User: The target is the acetate CoA/acetoacetate CoA-transferase beta subunit.

Target sequence: MFEYKEDKTKIAKRIARIFKDGDYVNLGIGLPTLVGNYVPEDVHIVLQSENGFLGLGEAPGEENFNPDIVNAGGVPCTIIEGACFFDSATSFGIIRGGHLDYTVLGVLEADQEGNLANYMIPGKMVPGMGGAMDLLTGAKKVIAATVHFDKKGNSKMVHSCSLPLTAKGEVDIIVTDLGMFEVKEGNFILKEYFAPATPEWIVENTRGNIVIDPECREFKF

Starting minibinder sequence: GPEEYLYEISRLIMMILRAGPNFEERRKLREIAVELEEADLDEEELIELIRKFRELYEEVVRRNQ

Predicted complex (target, then binder):
């Protein structure tokens, strides 16, 4: 039938098409950094200048210019060299004021209660930087981005996280290279799938309680 | 367990970011983070990832001296 082949591009493309014009978005340092490359040309997002997750960079050169990736001042940018936490009062005002629309985070594991573990563990950061992760996961929506399986063939979506948590109960959406899931009421809800996978194959090969949405359909890239 | 190694990785990432990595060093950071996201999380692999993050940290600090 179908043999799984990892495809990070599907993940990045699908997430990028969630954003709407004017959205404030934080992209984590791993896989989520690819998302910016696939934001449609007619959608203008504001990437947060936040240390530890992604800084806004110097002005892009011609080869890496994307007019749809701008800082809070509306200037095209790339990932900032040398950015650190709390280097802009404007960035903090946006985060503390609840203006962050999406945070996209990489995954070691994510579970059906909305918990997520990655390598950014609150309380283990350097002094003076505690609590930043709590502010970022307080975005209106938190998206977990991951390849569907680890190297041993086990799904990274799980019944219950066993590793130290990056976010507790905050994950709303999970996008893998097999599909898009909503996390709701202790379940993974399969909303979309990507060919050649099928909803039935995904359910059979993924850990956790998966409910196929009655309106589940193939998302075509 | 893997927790001790993950705590160390978390601290190393923050140390790297605070040290002011340039564009190339941030690219390296992203690549190591992706390796970790895909890792099997066994002790040997986590120790190797710690070594990579430490090397990157030392690279950033040395360049800024």
């Amino acid at each position: 039938m179908f043999e799984y082949k990892e495809d990070k591009t599907k993940i990045a493309k699908r997430i990028a098409r969630i954003f709407k014009d004017g959205d404030y978005v934080n992209l984590g340092i791993g896989l989520p950094t690819l998302v910016g490359n696939y934001v449609p040309e007619d959608v203008h997002i504001v990437l947060q200048s936040e240390n530890g997750f992604l800084g806004l960079g110097e002005a892009p050169g011609e080869e890496n210019f994307n007019p749809d990736i701008v800082n809070a001042g509306g200037v095209p940018c790339t990932i900032i060299e040398g950015a650190c936490f709390f280097d802009s009062a404007t960035s903090f005002g946006i985060i503390r004021g609840g203006h962050l629309d999406y945070t996209v985070l990489g995954v070691l594991e994510a579970d059906q209660e909305g918990n997520l573990a990655n390598y950014m563990i609150p309380g283990k950061m350097v002094p003076g930087m505690g609590g930043a992760m709590d502010l970022l996961t307080g975005a209106k929506k938190v998206i977990a981005a991951t390849v569907h399986f680890d190297k041993k063939g086990n799904s990274k979506m799980v019944h219950s996280c066993s590793l130290p948590l990056t976010a507790k109960g905050e994950v709303d959406i999970i996008v893998t290279d097999l599909g898009m899931f909503e996390v709701k009421e202790g379940n993974f809800i399969l909303k979309e799938y990507f060919a050649p996978a099928t909803p039935e194959w995904i359910v059979e090969n993924t850990r956790g309680n998966i409910v196929i949405d009655p309106e589940c359909r193939e998302f075509k890239f | 367990g893997p927790e001790e190694y993950l705590y160390e990785i978390s601290r190393l990432i923050m140390m790297i970011l605070r040290a002011g990595p340039n564009f190339e060093e941030r690219r390296k950071l992203r690549e190591i983070a992706v390796e970790l996201e895909e890792a099997d999380l066994d002790e040997e692999e986590l120790i190797e990832l710690i070594r990579k993050f430490r090397e990157l940290y030392e690279e950033v600090v040395r360049r800024n001296q």

All structures and effects on binding here are computed, not measured, and reflect how a structure prediction model judges the interface.

What does S10W+E37M do to the binder?

Reply: S10, in helix 1, hydrogen-bonds to the backbone of target Y119 and I121. The binder's E37, in helix 2, hydrogen-bonds to target Y119 and the L31 backbone. Predicted affinity falls sharply, so the starting design stays. The model cannot place this variant reliably. Lost hydrogen bonds and tryptophan's bulk are plausible causes, but the mutations cannot be judged separately.

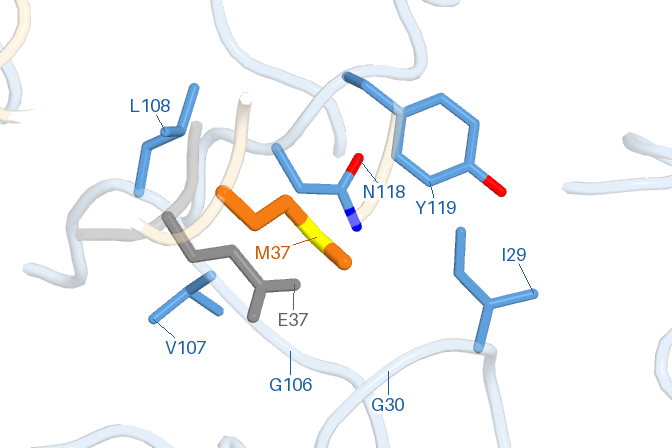
E37M near target G30 and Y119, with the old side chain gray, the new one orange and target residues blue. The close-ups each come from a single predicted structure, whose polar contacts are dashed; some don't hold up in repeat predictions, and the text doesn't count them.

User: What about V34M?

Reply: V34, in helix 2, rests against target G30. Predicted affinity rises, making this the best design so far. Methionine keeps that contact and adds target K8 and L31, probably because its longer, flexible side chain covers surface that valine cannot reach.

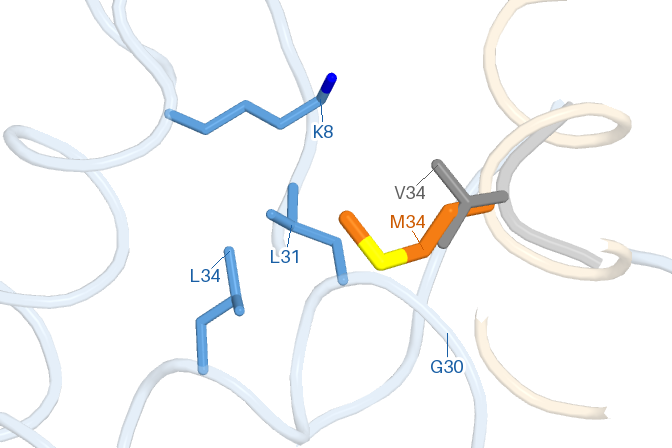
V34M with target K8, G30, L31 and L34.

User: And adding A33V+A39S?

Reply: A33, in helix 2, touches target I29 and Y119, while the binder's loop residue A39 has no stable contact. This variant is more likely to bind, by the model, and both mutations carry forward. V33 additionally meets target G30, and S39 stays free of the target, though binder E37 loses its contacts with target Y119. Valine may fill the space more snugly, but its effect is not isolated.

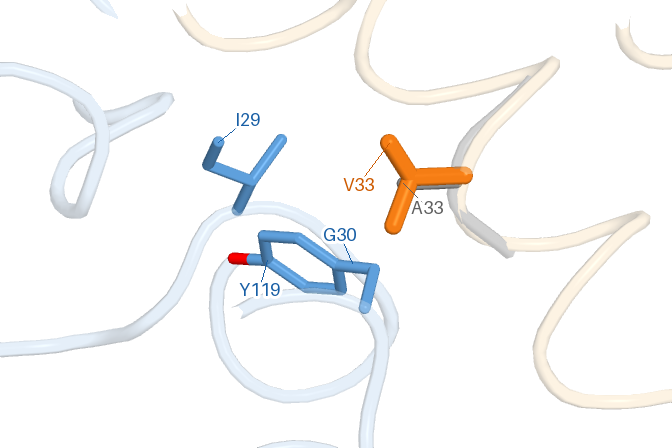
A33V with target I29, G30 and Y119.

User: How does F23W+E37I fare?

Reply: Both sit in helix 2. F23 lies against target E58, and E37 touches target G30 and hydrogen-bonds to the L31 backbone. The pair is expected to reduce affinity greatly and is dropped. W23 spreads over target G57, E58 and A59, while I37 retains only a bond from its own backbone to target K156. Losing glutamate's polar anchor is a likely cause, although tryptophan could contribute.

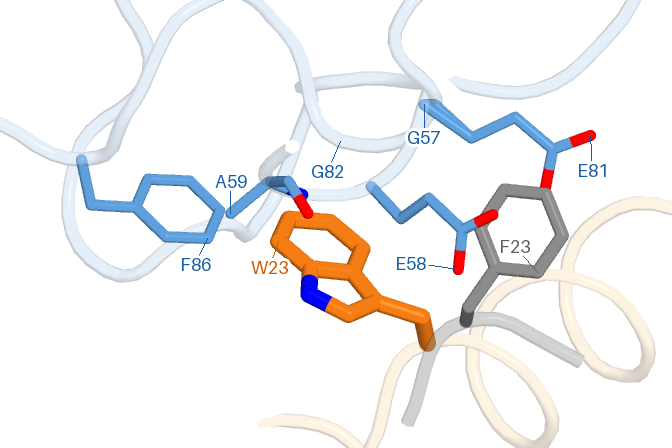
F23W near target G57, E58 and A59.

User: What happens with V33Q?

Reply: V33 nestles among target I29, G30 and Y119. Predicted affinity falls steeply, so valine stays. Glutamine touches only I29 of these, and the binder shifts, separating its S10 from target I121. A longer, polar side chain seems poorly suited to this compact, largely nonpolar spot.

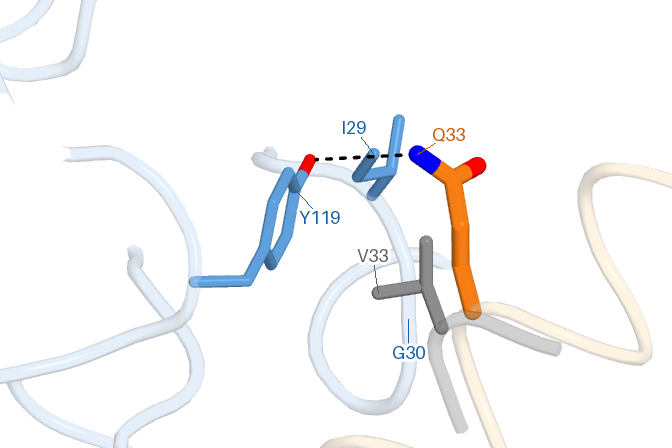
V33Q with target I29, G30 and Y119.

User: And S10L?

Reply: S10 touches target I121 and hydrogen-bonds to the backbone there and at Y119. By the model, the variant is less likely to bind, and serine is retained. Leucine contacts target Y119, M120, M125 and V126 but has no hydroxyl to offer the backbone. The added packing apparently fails to make up for those bonds, which also fits the result with tryptophan here.

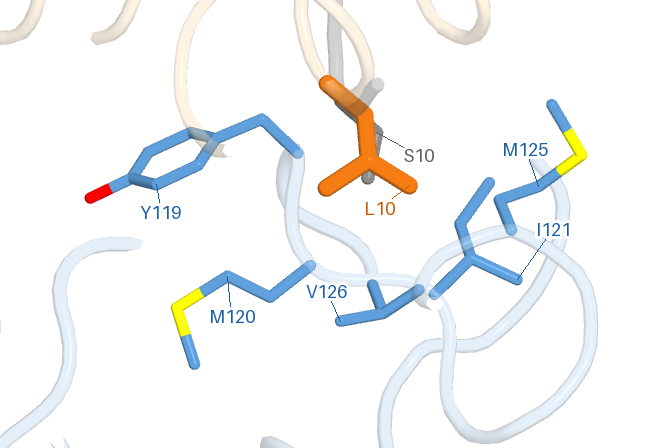
S10L among target Y119, M120, I121, M125 and V126.

User: What does D40G do?

Reply: D40, in a binder loop, hydrogen-bonds to the backbone of target K151 and K152, but sits near the similarly charged D150. The mutation is expected to enhance affinity and joins the best design so far. Glycine only grazes those residues. Meanwhile, binder E38 gains a backbone-to-backbone hydrogen bond with target K151, and binder D42 forms a salt bridge with target K152, though binder E45 loses its bridge to K151. Less repulsion and a more flexible loop may let the neighbors settle better.

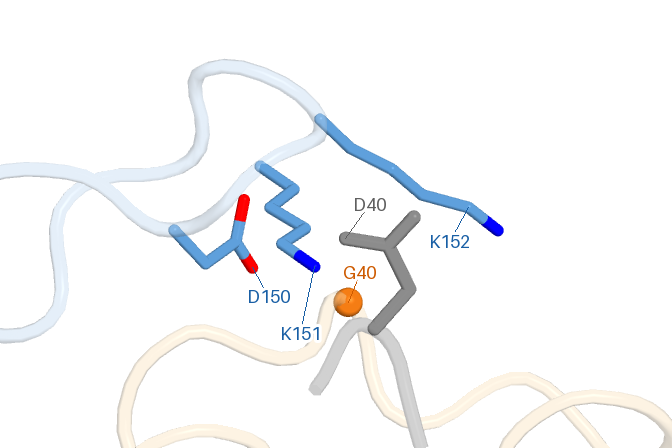
D40G beside target D150, K151 and K152.

User: How about E37F+E38L?

Reply: E37 hydrogen-bonds to the target's L31 backbone. Its helix 2 neighbor E38 forms a salt bridge with target K8, touches K151 and lies near E6. There is a large fall in predicted affinity, and neither mutation is kept. F37 lies against target G106, V107, L108, N118 and Y119, and L38 meets target V147. The L31 bond and the salt bridge both vanish, suggesting that hydrophobic contact does not replace the polar interactions.

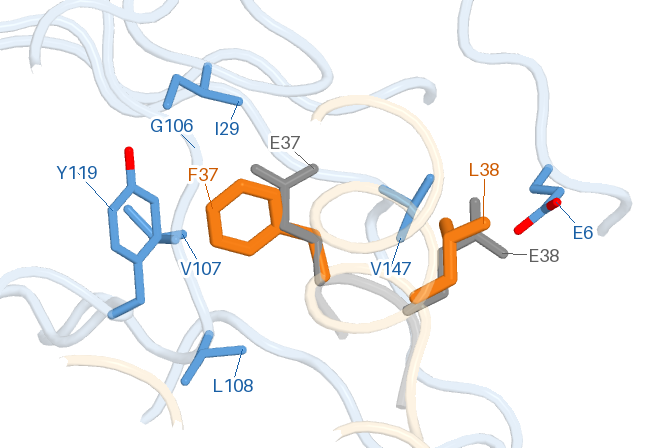
E37F+E38L near target E6, L108, Y119 and V147.

User: What comes of V33F+D42E?

Reply: V33 contacts target I29, G30 and Y119, and the binder's loop residue D42 pairs with target K152. This variant is far less likely to bind, by the model, and is set aside. Both new residues keep the same partners, while binder M14 loses target M125. The contacts hardly explain so large a drop, though phenylalanine may be too bulky.

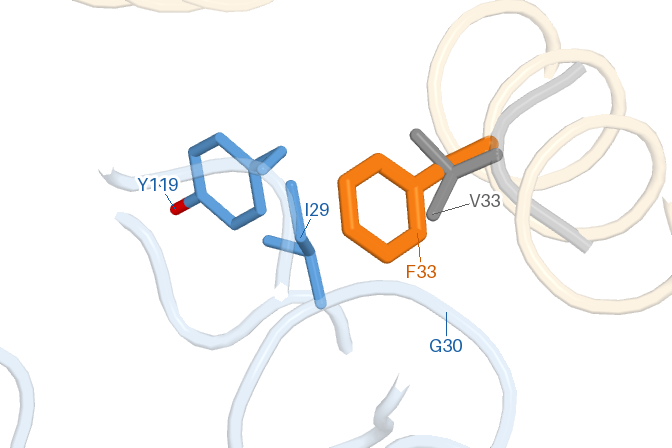
V33F with target I29, G30 and Y119.

User: What about E38F?

Reply: E38 pairs with target K8, near the negative E6. Predicted affinity is about unchanged, so glutamate stays. Phenylalanine gives up the salt bridge but rests on target E6, V147, D150 and K151, keeping the backbone bond to K151. Packing and reduced repulsion may offset the loss. This tolerance hints that E37F was the more costly half of E37F+E38L.

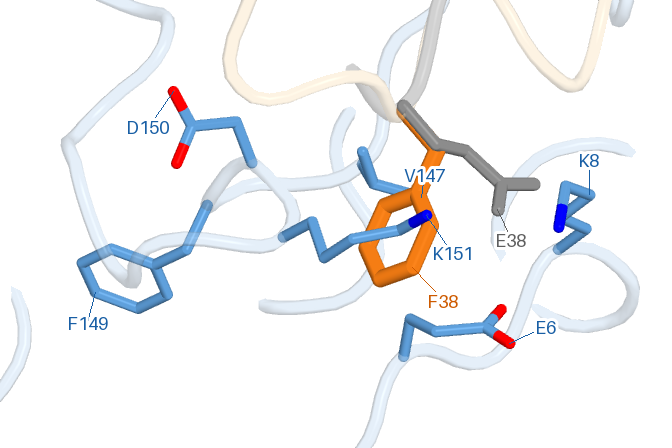
E38F near target E6, K8, V147, D150 and K151.

User: And F23L?

Reply: In the best design so far, F23 has no lasting target contact. The variant is about as likely to bind, by the model, and is not adopted. Leucine merely brushes target E63, so this position probably contributes little.

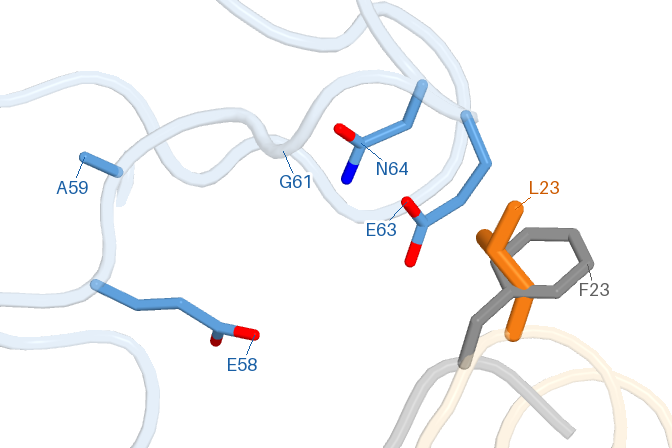
F23L near target E58, A59 and E63.

User: What does D42E do alone?

Reply: D42 makes a salt bridge with target K152. Predicted affinity holds roughly steady, and aspartate remains. Glutamate preserves the bridge and adds some packing against that lysine, so either acid seems to serve. That points to V33F as the source of the drop with V33F+D42E.

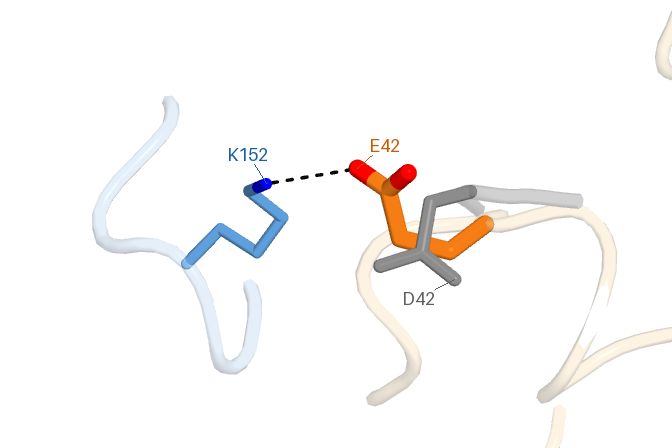
D42E beside target K152.

User: How does E35D compare?

Reply: E35, in helix 2, makes no consistent contact with the target. The mutation is expected to leave affinity much the same and is not carried forward. Aspartate finds no partner either, which probably explains why shortening the side chain matters little.

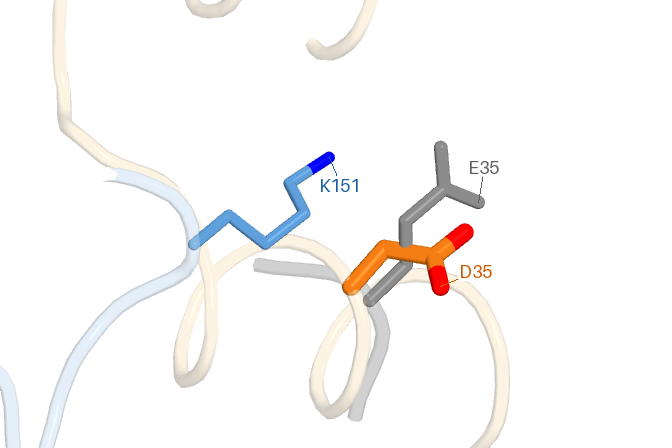
E35D with target K151.

User: What about Y7R+R30D?

Reply: Y7, in helix 1, touches target I121, K124 and P164, while R30, in helix 2, touches target G30 and T33. Predicted affinity rises, and both mutations enter the best design so far. R7 has no persistent contact, whereas D30 keeps both partners and adds a hydrogen bond to the target's G30 backbone. A short carboxylate may suit that backbone, but neither mutation is tested alone.

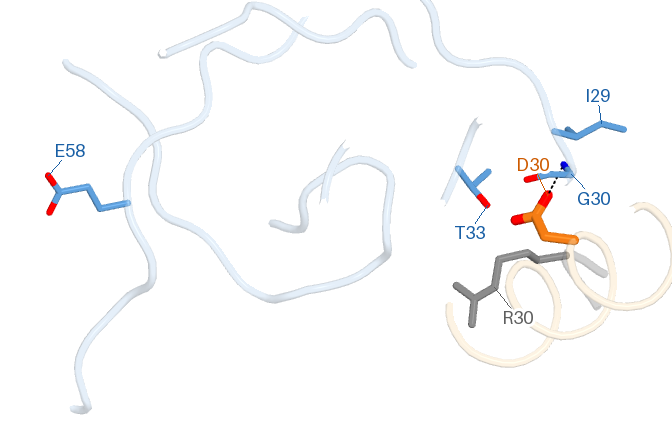
R30D with target I29, G30, T33 and E58.

User: And E3P?

Reply: E3, near the start of helix 1, leans on target P164. Predicted affinity barely moves, so glutamate stays. Proline loses that contact, while binder L41 gains one with target L108. The lost contact seems dispensable, and proline is often tolerated in a helix's first turn.

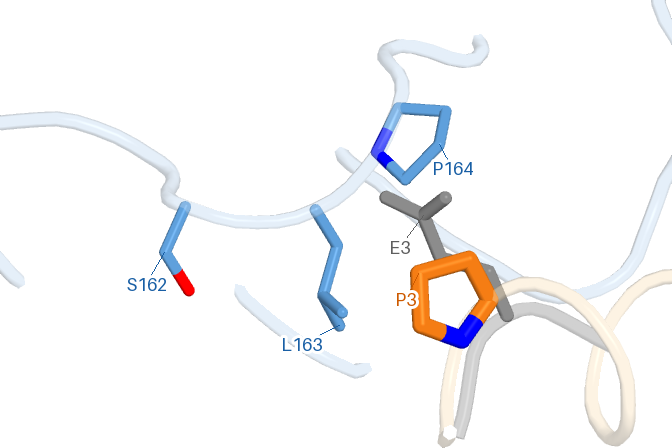
E3P near target S162, L163 and P164.

User: Which design is best overall, and what does this target want?

Reply: The best carries Y7R+R30D+A33V+V34M+A39S+D40G. Its interface is confidently modelled, and its predicted affinity is far above the starting design's.

Its sequence: GPEEYLREISRLIMMILRAGPNFEERRKLDEIVMELEESGLDEEELIELIRKFRELYEEVVRRNQ

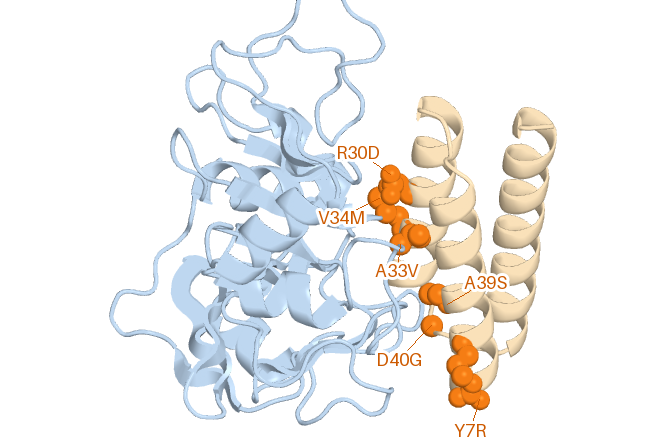
The final complex, with the target pale blue, the binder pale orange and side chains that differ from the start as orange spheres.

The predictions favor a binder whose helix 2 fits closely against target I29, G30, L31 and Y119. That means a compact nonpolar residue such as valine at binder position 33, a longer one such as methionine at 34, and glutamate at 37 to bond with the target backbone. Aspartate at 30 is favored in combination with arginine at 7.

In helix 1, they favor a small hydrogen-bonding serine at 10, flanked by the binder's nonpolar L6, I13 and M14. In the loop, they prefer glycine at 40, near target D150, and accept either acid at 42, facing target K152. Binder positions 3, 23, 35 and 38 tolerate the single mutations tried, without predicted gain.

The changes to avoid are large side chains at 10, long polar or aromatic ones at 33, and probably hydrophobic replacements at 37, although those appear only alongside other mutations. Extra packing is generally not expected to pay off where it displaces the backbone-binding side chains of binder S10 and E37.